Interviewer: How does a nanobody grip a site that mixes exposed strand backbone, greasy side chains and helices bearing arginines? Our target is a bacterial antibiotic biosynthesis monooxygenase.

Target sequence: MILEVAHIKTHAERESEFEEAMRQAAPILMASAGYIGHDIHRCVENPSQYILFVRWQTLEDHMQGFRGSSAFTQWRAILNPHFAEPPQVLHYNQTHAFGQKA

Starting nanobody: QVQLQESGGGLVQPGGSLRLSCAASGFIGIPYASGWFRQAPGKEREFVAASPWIGGKTNYADSVKGRFTISTDNAKNTVYLQMNSLNSGDTAVYYCAADSGWGGDYNVEEEYDYWGQGTQVTVSS

Co-folded model of the target and the binder:
Amino acid sequence: MILEVAHIKTHAERESEFEEAMRQAAPILMASAGYIGHDIHRCVENPSQYILFVRWQTLEDHMQGFRGSSAFTQWRAILNPHFAEPPQVLHYNQTHAFGQKA
Amino acid sequence: QVQLQESGGGLVQPGGSLRLSCAASGFIGIPYASGWFRQAPGKEREFVAASPWIGGKTNYADSVKGRFTISTDNAKNTVYLQMNSLNSGDTAVYYCAADSGWGGDYNVEEEYDYWGQGTQVTVSS
Repeated sequence: MILEVAHIKTHAERESEFEEAMRQAAPILMASAGYIGHDIHRCVENPSQYILFVRWQTLEDHMQGFRGSSAFTQWRAILNPHFAEPPQVLHYNQTHAFGQKA
Repeated sequence: QVQLQESGGGLVQPGGSLRLSCAASGFIGIPYASGWFRQAPGKEREFVAASPWIGGKTNYADSVKGRFTISTDNAKNTVYLQMNSLNSGDTAVYYCAADSGWGGDYNVEEEYDYWGQGTQVTVSS
């Protein structure tokens, strides 16, 4: 399992438009081979900033599979108008998982 | 602020070699993908080489295949272009480009978010 982390900045005072766009785009991402799940978080300190987490079975499922597909073109077309600057993306291996409260 | 800084350009004889470097700063980690483009006087900027920093495939313009090699050093946030067997057609300003994570076709300059200032490569006659 690989965690994709995207750092997103949106246009100020248009956060709900971005959040709706993310909702509209979600099925496109969810249909990708190797997709496990995703969630998006709005920064409390700076409400126009978000982190998108996407869990993939492999790095290649994201980097070659999704990124090389027509689905990615559709995904970008929905989301790109909402970005104030290019998102920055990294990938992570989980080293540890500790207890969680329900 | 993302910044790209090229180095390693200069004057070289035909058949010689140069290694260009492009140091990246201001990314949260490393760039997603990097490319090299070049512009000769009076010509449009053209694609030379591109690579993602992890996974994926390198790609080269036909005119440089077998002579140029793109590589990355992720620990130094630096992309390189090793240029061998240089000829007069390689004389140009070489630009480093980087994508932060949302680009598509790395052969296309519009897919890159950040650009360096350029470094001159001159192959003497």

Designer: It has to cover nonpolar surface while finding partners for the polar groups it buries. All structures and outcomes here are computed, not measured. Numbering runs sequentially along each chain, without an antibody scheme.

Interviewer: Binder Gly29, in CDR1, grazes target Leu90. Would G29Y be predicted to bind better or worse than the starting baseline?

Designer: Worse. No reliable pose emerges, so contacts cannot explain it, though the loop may need glycine's flexibility.

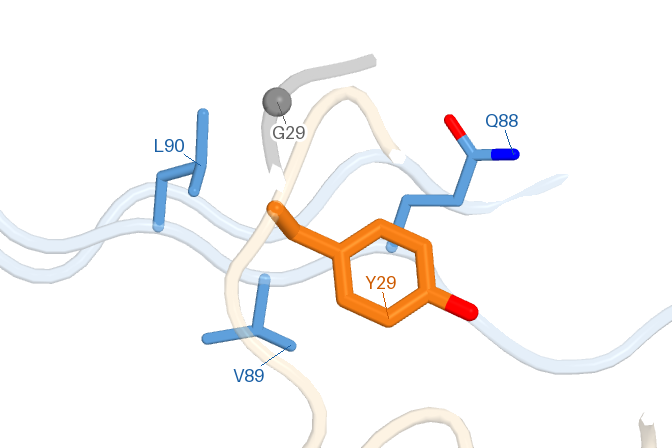
G29Y beside target Gln88, Val89 and Leu90, with the old side chain gray, the new orange and target residues blue. Here and below, any dashes link polar atoms that lie close in one sampled model; a bond that most other predictions lack is treated as absent in the text.

Interviewer: In CDR3, the backbone of Gly103 hydrogen-bonds to target Arg67. Would G103Y likely compromise the hold?

Designer: Yes, the predicted hold weakens. The pose is uncertain, but a ring may not fit where the backbone approaches the target so closely.

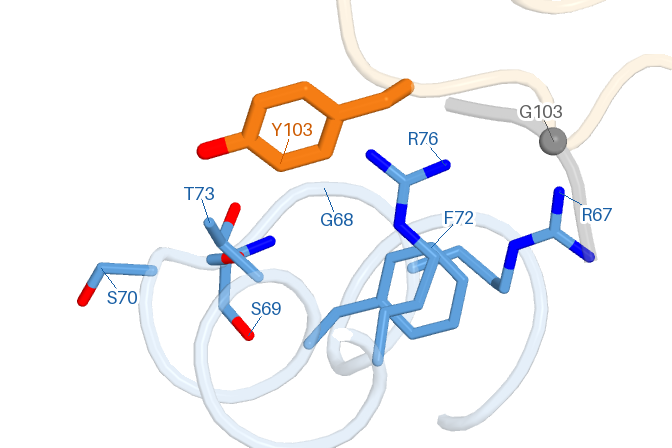
G103Y laid onto the earlier pose, near target Arg67, Phe72 and Arg76.

Interviewer: Binder Gly104 brushes target Arg67 and Arg76, while Tyr114 rests on target Pro86. Which way should G104P/Y114Q shift predicted affinity?

Designer: Downward, with no dependable pose. Proline could strain CDR3, or glutamine could forfeit the ring's packing; the pair doesn't separate these possibilities.

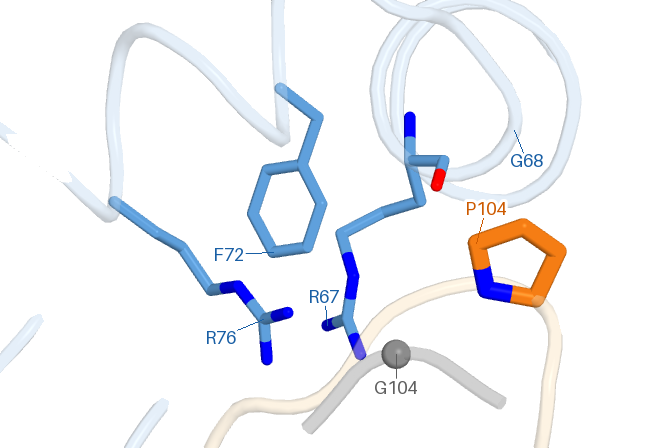
G104P laid onto the earlier pose, near target Arg67, Phe72 and Arg76.

Interviewer: Binder Ile28 lies against target His7 and Gln88, its backbone bonding to the latter, and Asp113 meets target Pro86. Would I28L/D113P make a poorer predicted binder?

Designer: No, a better one in the predictions, and it becomes the baseline. Both positions keep their partners. Leucine may fit more comfortably, or proline may stiffen the base of CDR3.

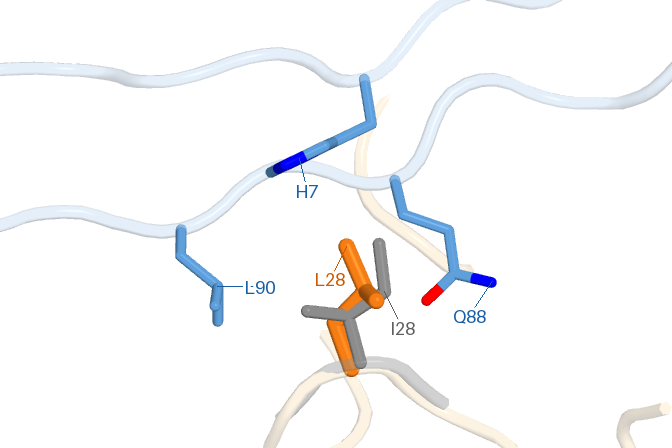
I28L beside target His7, Gln88 and Leu90.

Interviewer: CDR1's Tyr32 contacts target Met63, Arg67, Val89 and His91, hydrogen-bonding to the arginine. Does Y32A give better predicted affinity?

Designer: Yes, computed affinity improves, and the replacement stays. Ala32 makes no lasting target contact, but binder Asp99 gains a salt bridge to target Arg67. Removing the ring may free that arginine to pair with the acid.

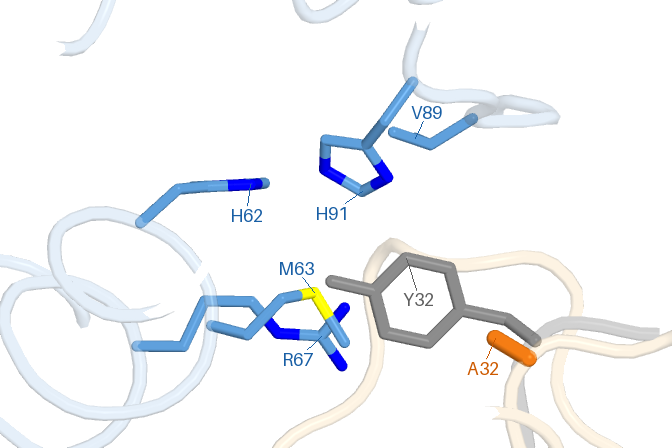
Y32A beside target Met63, Arg67, Val89 and His91.

Interviewer: Binder Gly101 bonds through its backbone to target Arg67, and Gly104 skims target Arg67, Phe72 and Arg76. How does G101L/G104D compare with the baseline?

Designer: Its predicted affinity falls far short, with no trustworthy pose. An acid near arginines sounds attractive, but either new side chain could crowd or distort this glycine-rich loop.

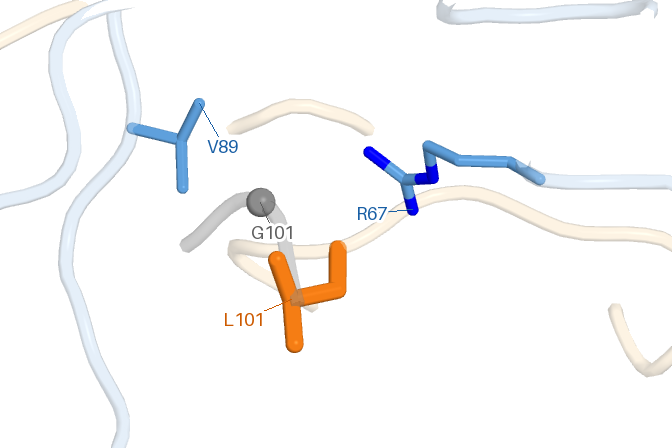
G101L laid onto the earlier pose, near target Arg67 and Val89.

Interviewer: Binder Trp102 nestles among target Trp75, Arg76, Leu79, Phe83 and Pro87, hydrogen-bonding to Asn80 and, by its backbone, Arg76. Gly103 bonds to target Arg67. Would W102L/G103E fare better or worse?

Designer: Predicted binding is far worse, and the pose is unresolved. Leucine offers less surface and lacks tryptophan's ring NH, though losing the neighboring glycine could also be responsible.

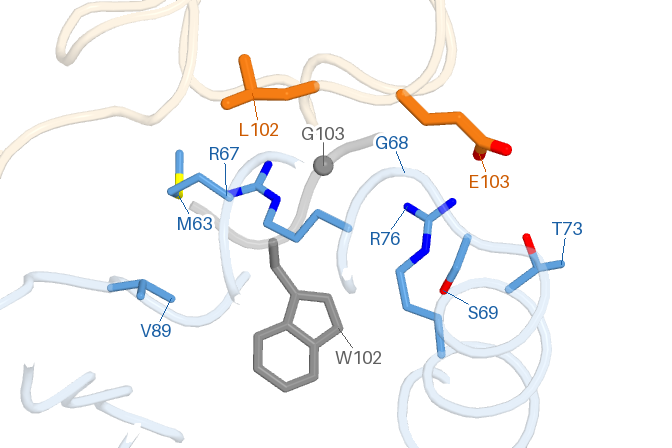
W102L/G103E laid onto the earlier pose, near target Arg67, Arg76 and Val89.

Interviewer: CDR1's Ile30 has no persistent target contact. Would I30F likely compromise the hold?

Designer: Unlikely; the hold is predicted to tighten, so Phe30 joins the baseline. It has no stable target contact either, leaving the gain unexplained. An effect on loop shape is possible.

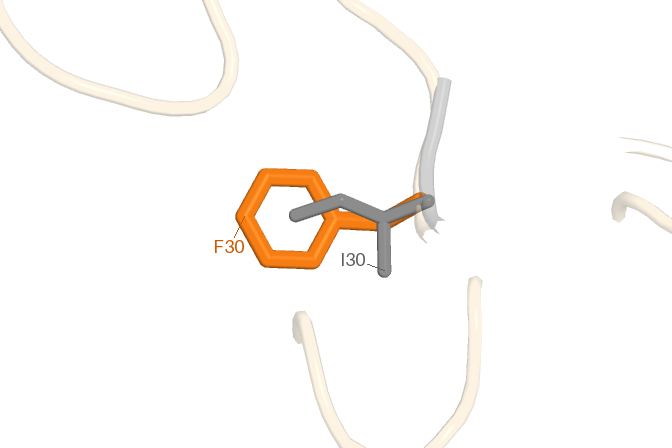
I30F, with no target residue close enough to draw.

Interviewer: Binder Asp99 forms its salt bridge with target Arg67, and Gly104 lightly touches target Phe72 and Arg76. Predict the direction for D99E/G104Q.

Designer: Upward; affinity is expected to rise, and both replacements carry forward. Glu99 keeps the bridge. Gln104 lies against target Phe72 and hydrogen-bonds to Thr73, Arg76 and the backbones of Arg67 and Ser69. Its amide, both donor and acceptor, plausibly suits this polar patch, although its contribution isn't isolated.

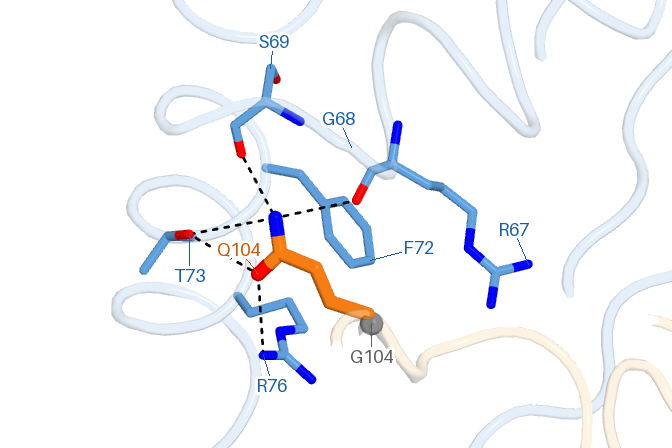
G104Q among target Arg67, Ser69, Phe72, Thr73 and Arg76.

Interviewer: Binder Leu28 covers target His7, Gln88 and Leu90, while Gly101 has its backbone bond to target Arg67. Suppose L28T/G101Y were present. Would the prediction be poorer?

Designer: Yes, a far poorer predicted binder. Thr28 retains only target Leu90 and the backbone bond to Gln88. Tyr101 reaches target His62 and Val89 but drops the Arg67 bond, and binder Gln104 loses its bond to target Arg76. The new packing apparently cannot repay those losses.

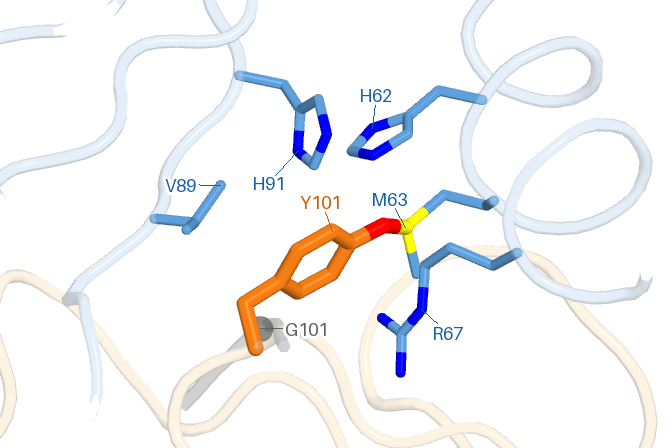
G101Y beside target His62, Arg67 and Val89.

Interviewer: Binder Gly103 bonds to target Arg67, and Gln104 holds its polar network beside target Phe72. Does G103L/Q104Y improve predicted affinity?

Designer: No, computed affinity is much poorer. Leu103 keeps the backbone bond, but Tyr104 merely leans on target Gly68, Ser69 and Phe72, and binder Tyr106 loses its hydrogen bond to target Arg67. The missing bonds probably matter, though leucine's bulk may contribute.

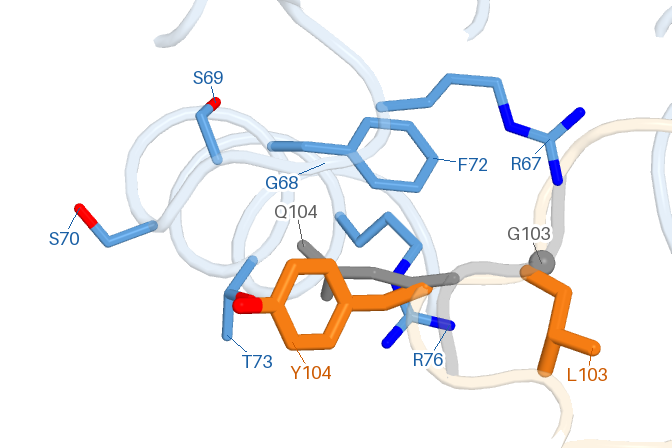
G103L/Q104Y beside target Arg67, Gly68, Ser69 and Phe72.

Interviewer: In CDR2, Gly56 just reaches target Gln64. How does G56Y compare with the baseline?

Designer: It falls short in predicted affinity. Tyr56 settles on target Met63, but binder Glu99 and Tyr106 lose their bonds to target Arg67, and binder Leu28 leaves target Leu90. Bulk here may displace the rest of the interface.

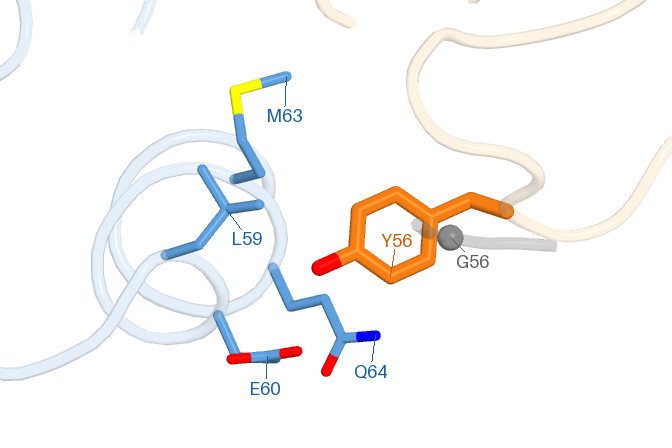
G56Y beside target Met63 and Gln64.

Interviewer: Binder Tyr114 rests against target Pro86. Would Y114R be expected to bind better or worse?

Designer: Far worse, by prediction. Arg114 scarcely meets the proline. An aromatic face suits proline's ring, and a flexible, charged chain is probably a poor substitute.

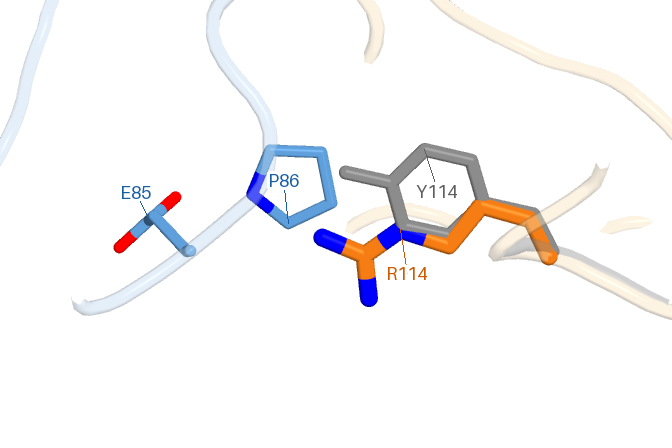
Y114R beside target Glu85 and Pro86.

Interviewer: Binder Ser100 contacts target Gln88, hydrogen-bonds to Pro87's backbone and pairs backbones with Val89. Gly103 bonds to target Arg67. Would S100E/G103R likely compromise the hold?

Designer: Yes, the predicted loss is large, and no convincing pose remains. Both replacements put long, charged chains where space is probably tight.

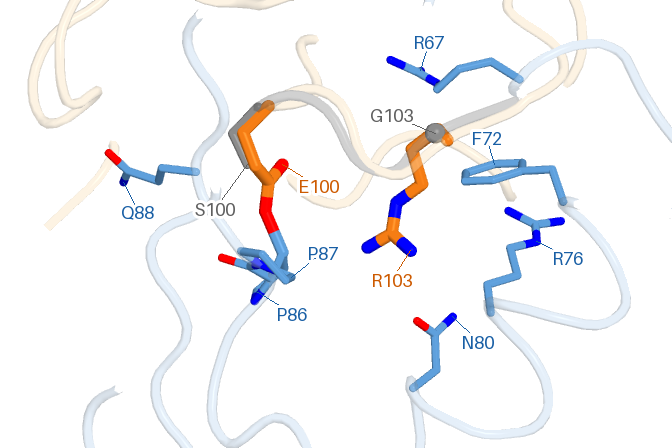
S100E/G103R near target Arg67, Arg76, Pro87 and Gln88.

Interviewer: CDR2's Gly55 brushes target Gln64, and binder Ser100 has those same contacts along target Pro87 to Val89. Which direction do you predict for G55D/S100T?

Designer: Downward; modelled affinity drops. Both positions keep their contacts, so these offer no explanation. Threonine's extra methyl, the added charge or lost glycine flexibility could each carry a cost.

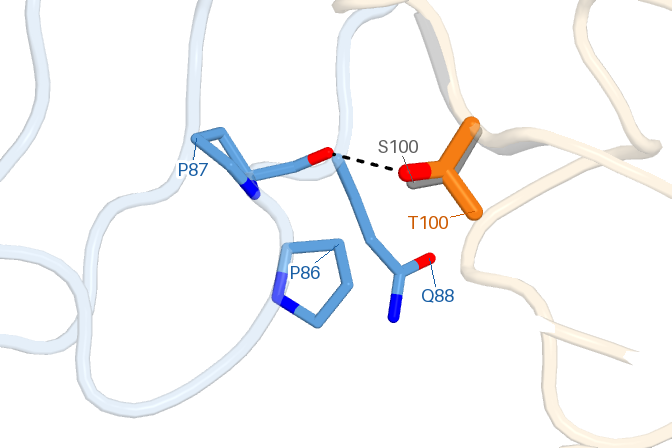
S100T beside target Pro86, Pro87 and Gln88.

Interviewer: CDR2's Ile54 skims target Leu59, Met63 and His91, and CDR3's Glu111 forms a salt bridge with target Arg76. Would I54W/E111W make a poorer predicted binder?

Designer: Yes, far poorer as modelled. Trp54 covers target Leu59, Glu60, Met63 and Gln64, while Trp111 trades the bridge for packing against target Arg76 and Asn80. The pose shifts, and despite gains elsewhere, binder Leu28 loses target His7 and Gln88. The added surface seems not to compensate.

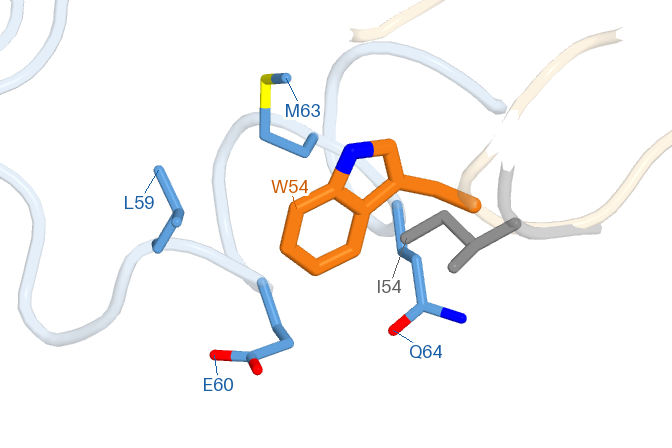
I54W near target Leu59, Glu60, Met63 and Gln64, with the old binder laid onto the new pose.

Interviewer: CDR1's Phe27 grazes target Gln88, and binder Gly103 bonds to target Arg67. Does F27H/G103Y give better predicted affinity?

Designer: No, it is predicted to be far poorer, without a reliable pose. G103Y alone hurts an earlier baseline, making it the likelier cause, though histidine may contribute.

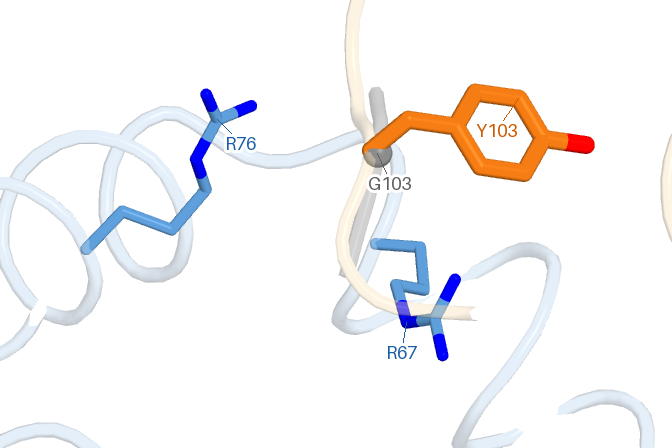
G103Y beside target Arg67 and Arg76.

Interviewer: Binder Gly56 sits at the edge of target Gln64. How does G56L compare with the baseline?

Designer: Predicted affinity falls far short. Leu56 contacts target Met63, and binder Gly55 gains a backbone bond to target Gln64. Yet the same Arg67 and Leu90 contacts on the target vanish as with tyrosine, suggesting that bulk is the shared problem.

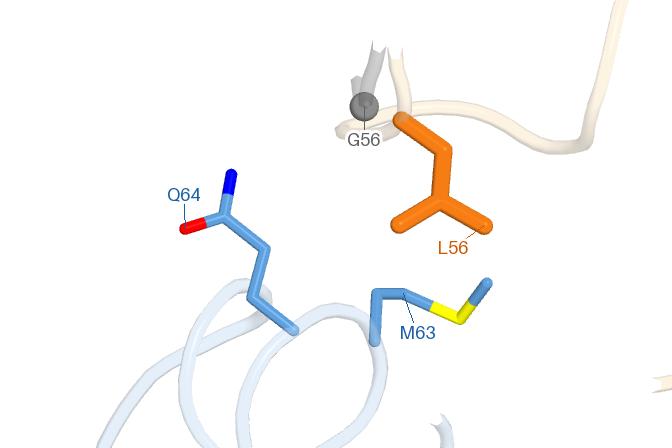
G56L beside target Met63 and Gln64.

Interviewer: Which design comes out best overall?

Designer: The one carrying I28L/I30F/Y32A/D99E/G104Q/D113P. It is predicted to bind far better than the start, with a confidently modelled interface.

Final sequence: QVQLQESGGGLVQPGGSLRLSCAASGFLGFPAASGWFRQAPGKEREFVAASPWIGGKTNYADSVKGRFTISTDNAKNTVYLQMNSLNSGDTAVYYCAAESGWGQDYNVEEEYPYWGQGTQVTVSS

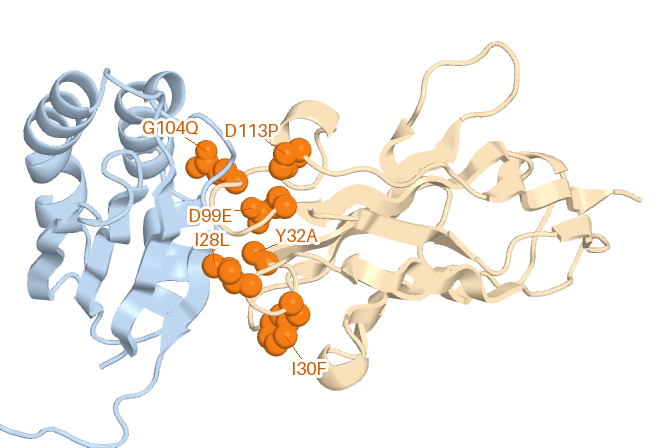
The final complex, with the target pale blue, the binder pale orange and side chains that differ from the start as orange spheres.

Interviewer: So what does this target want from a binder?

Designer: The predictions favor a CDR3 that satisfies the target's arginines. Binder Glu99, Tyr106 and the backbones of Gly101 and Gly103 engage target Arg67, while binder Glu111 pairs with target Arg76. Binder Gln104 supplies an amide linking both regions, and Trp102 fills the neighboring hydrophobic patch.

Along target Pro86 to Leu90, they favor the binder's small, polar Ser100, aromatic Tyr114 beside Pro113, and aliphatic Leu28. Elsewhere in CDR1, they prefer small Ala32 and, for unclear reasons, Phe30.

They disfavor bulk at binder positions 29, 56 and 103, and arginine at 114. Paired replacements also caution against enlarging 100 or 101, shrinking 102, or putting large rings at 54, 104 or 111. Above all, they disfavor new packing that comes at the expense of the polar contacts around target Arg67 and Arg76.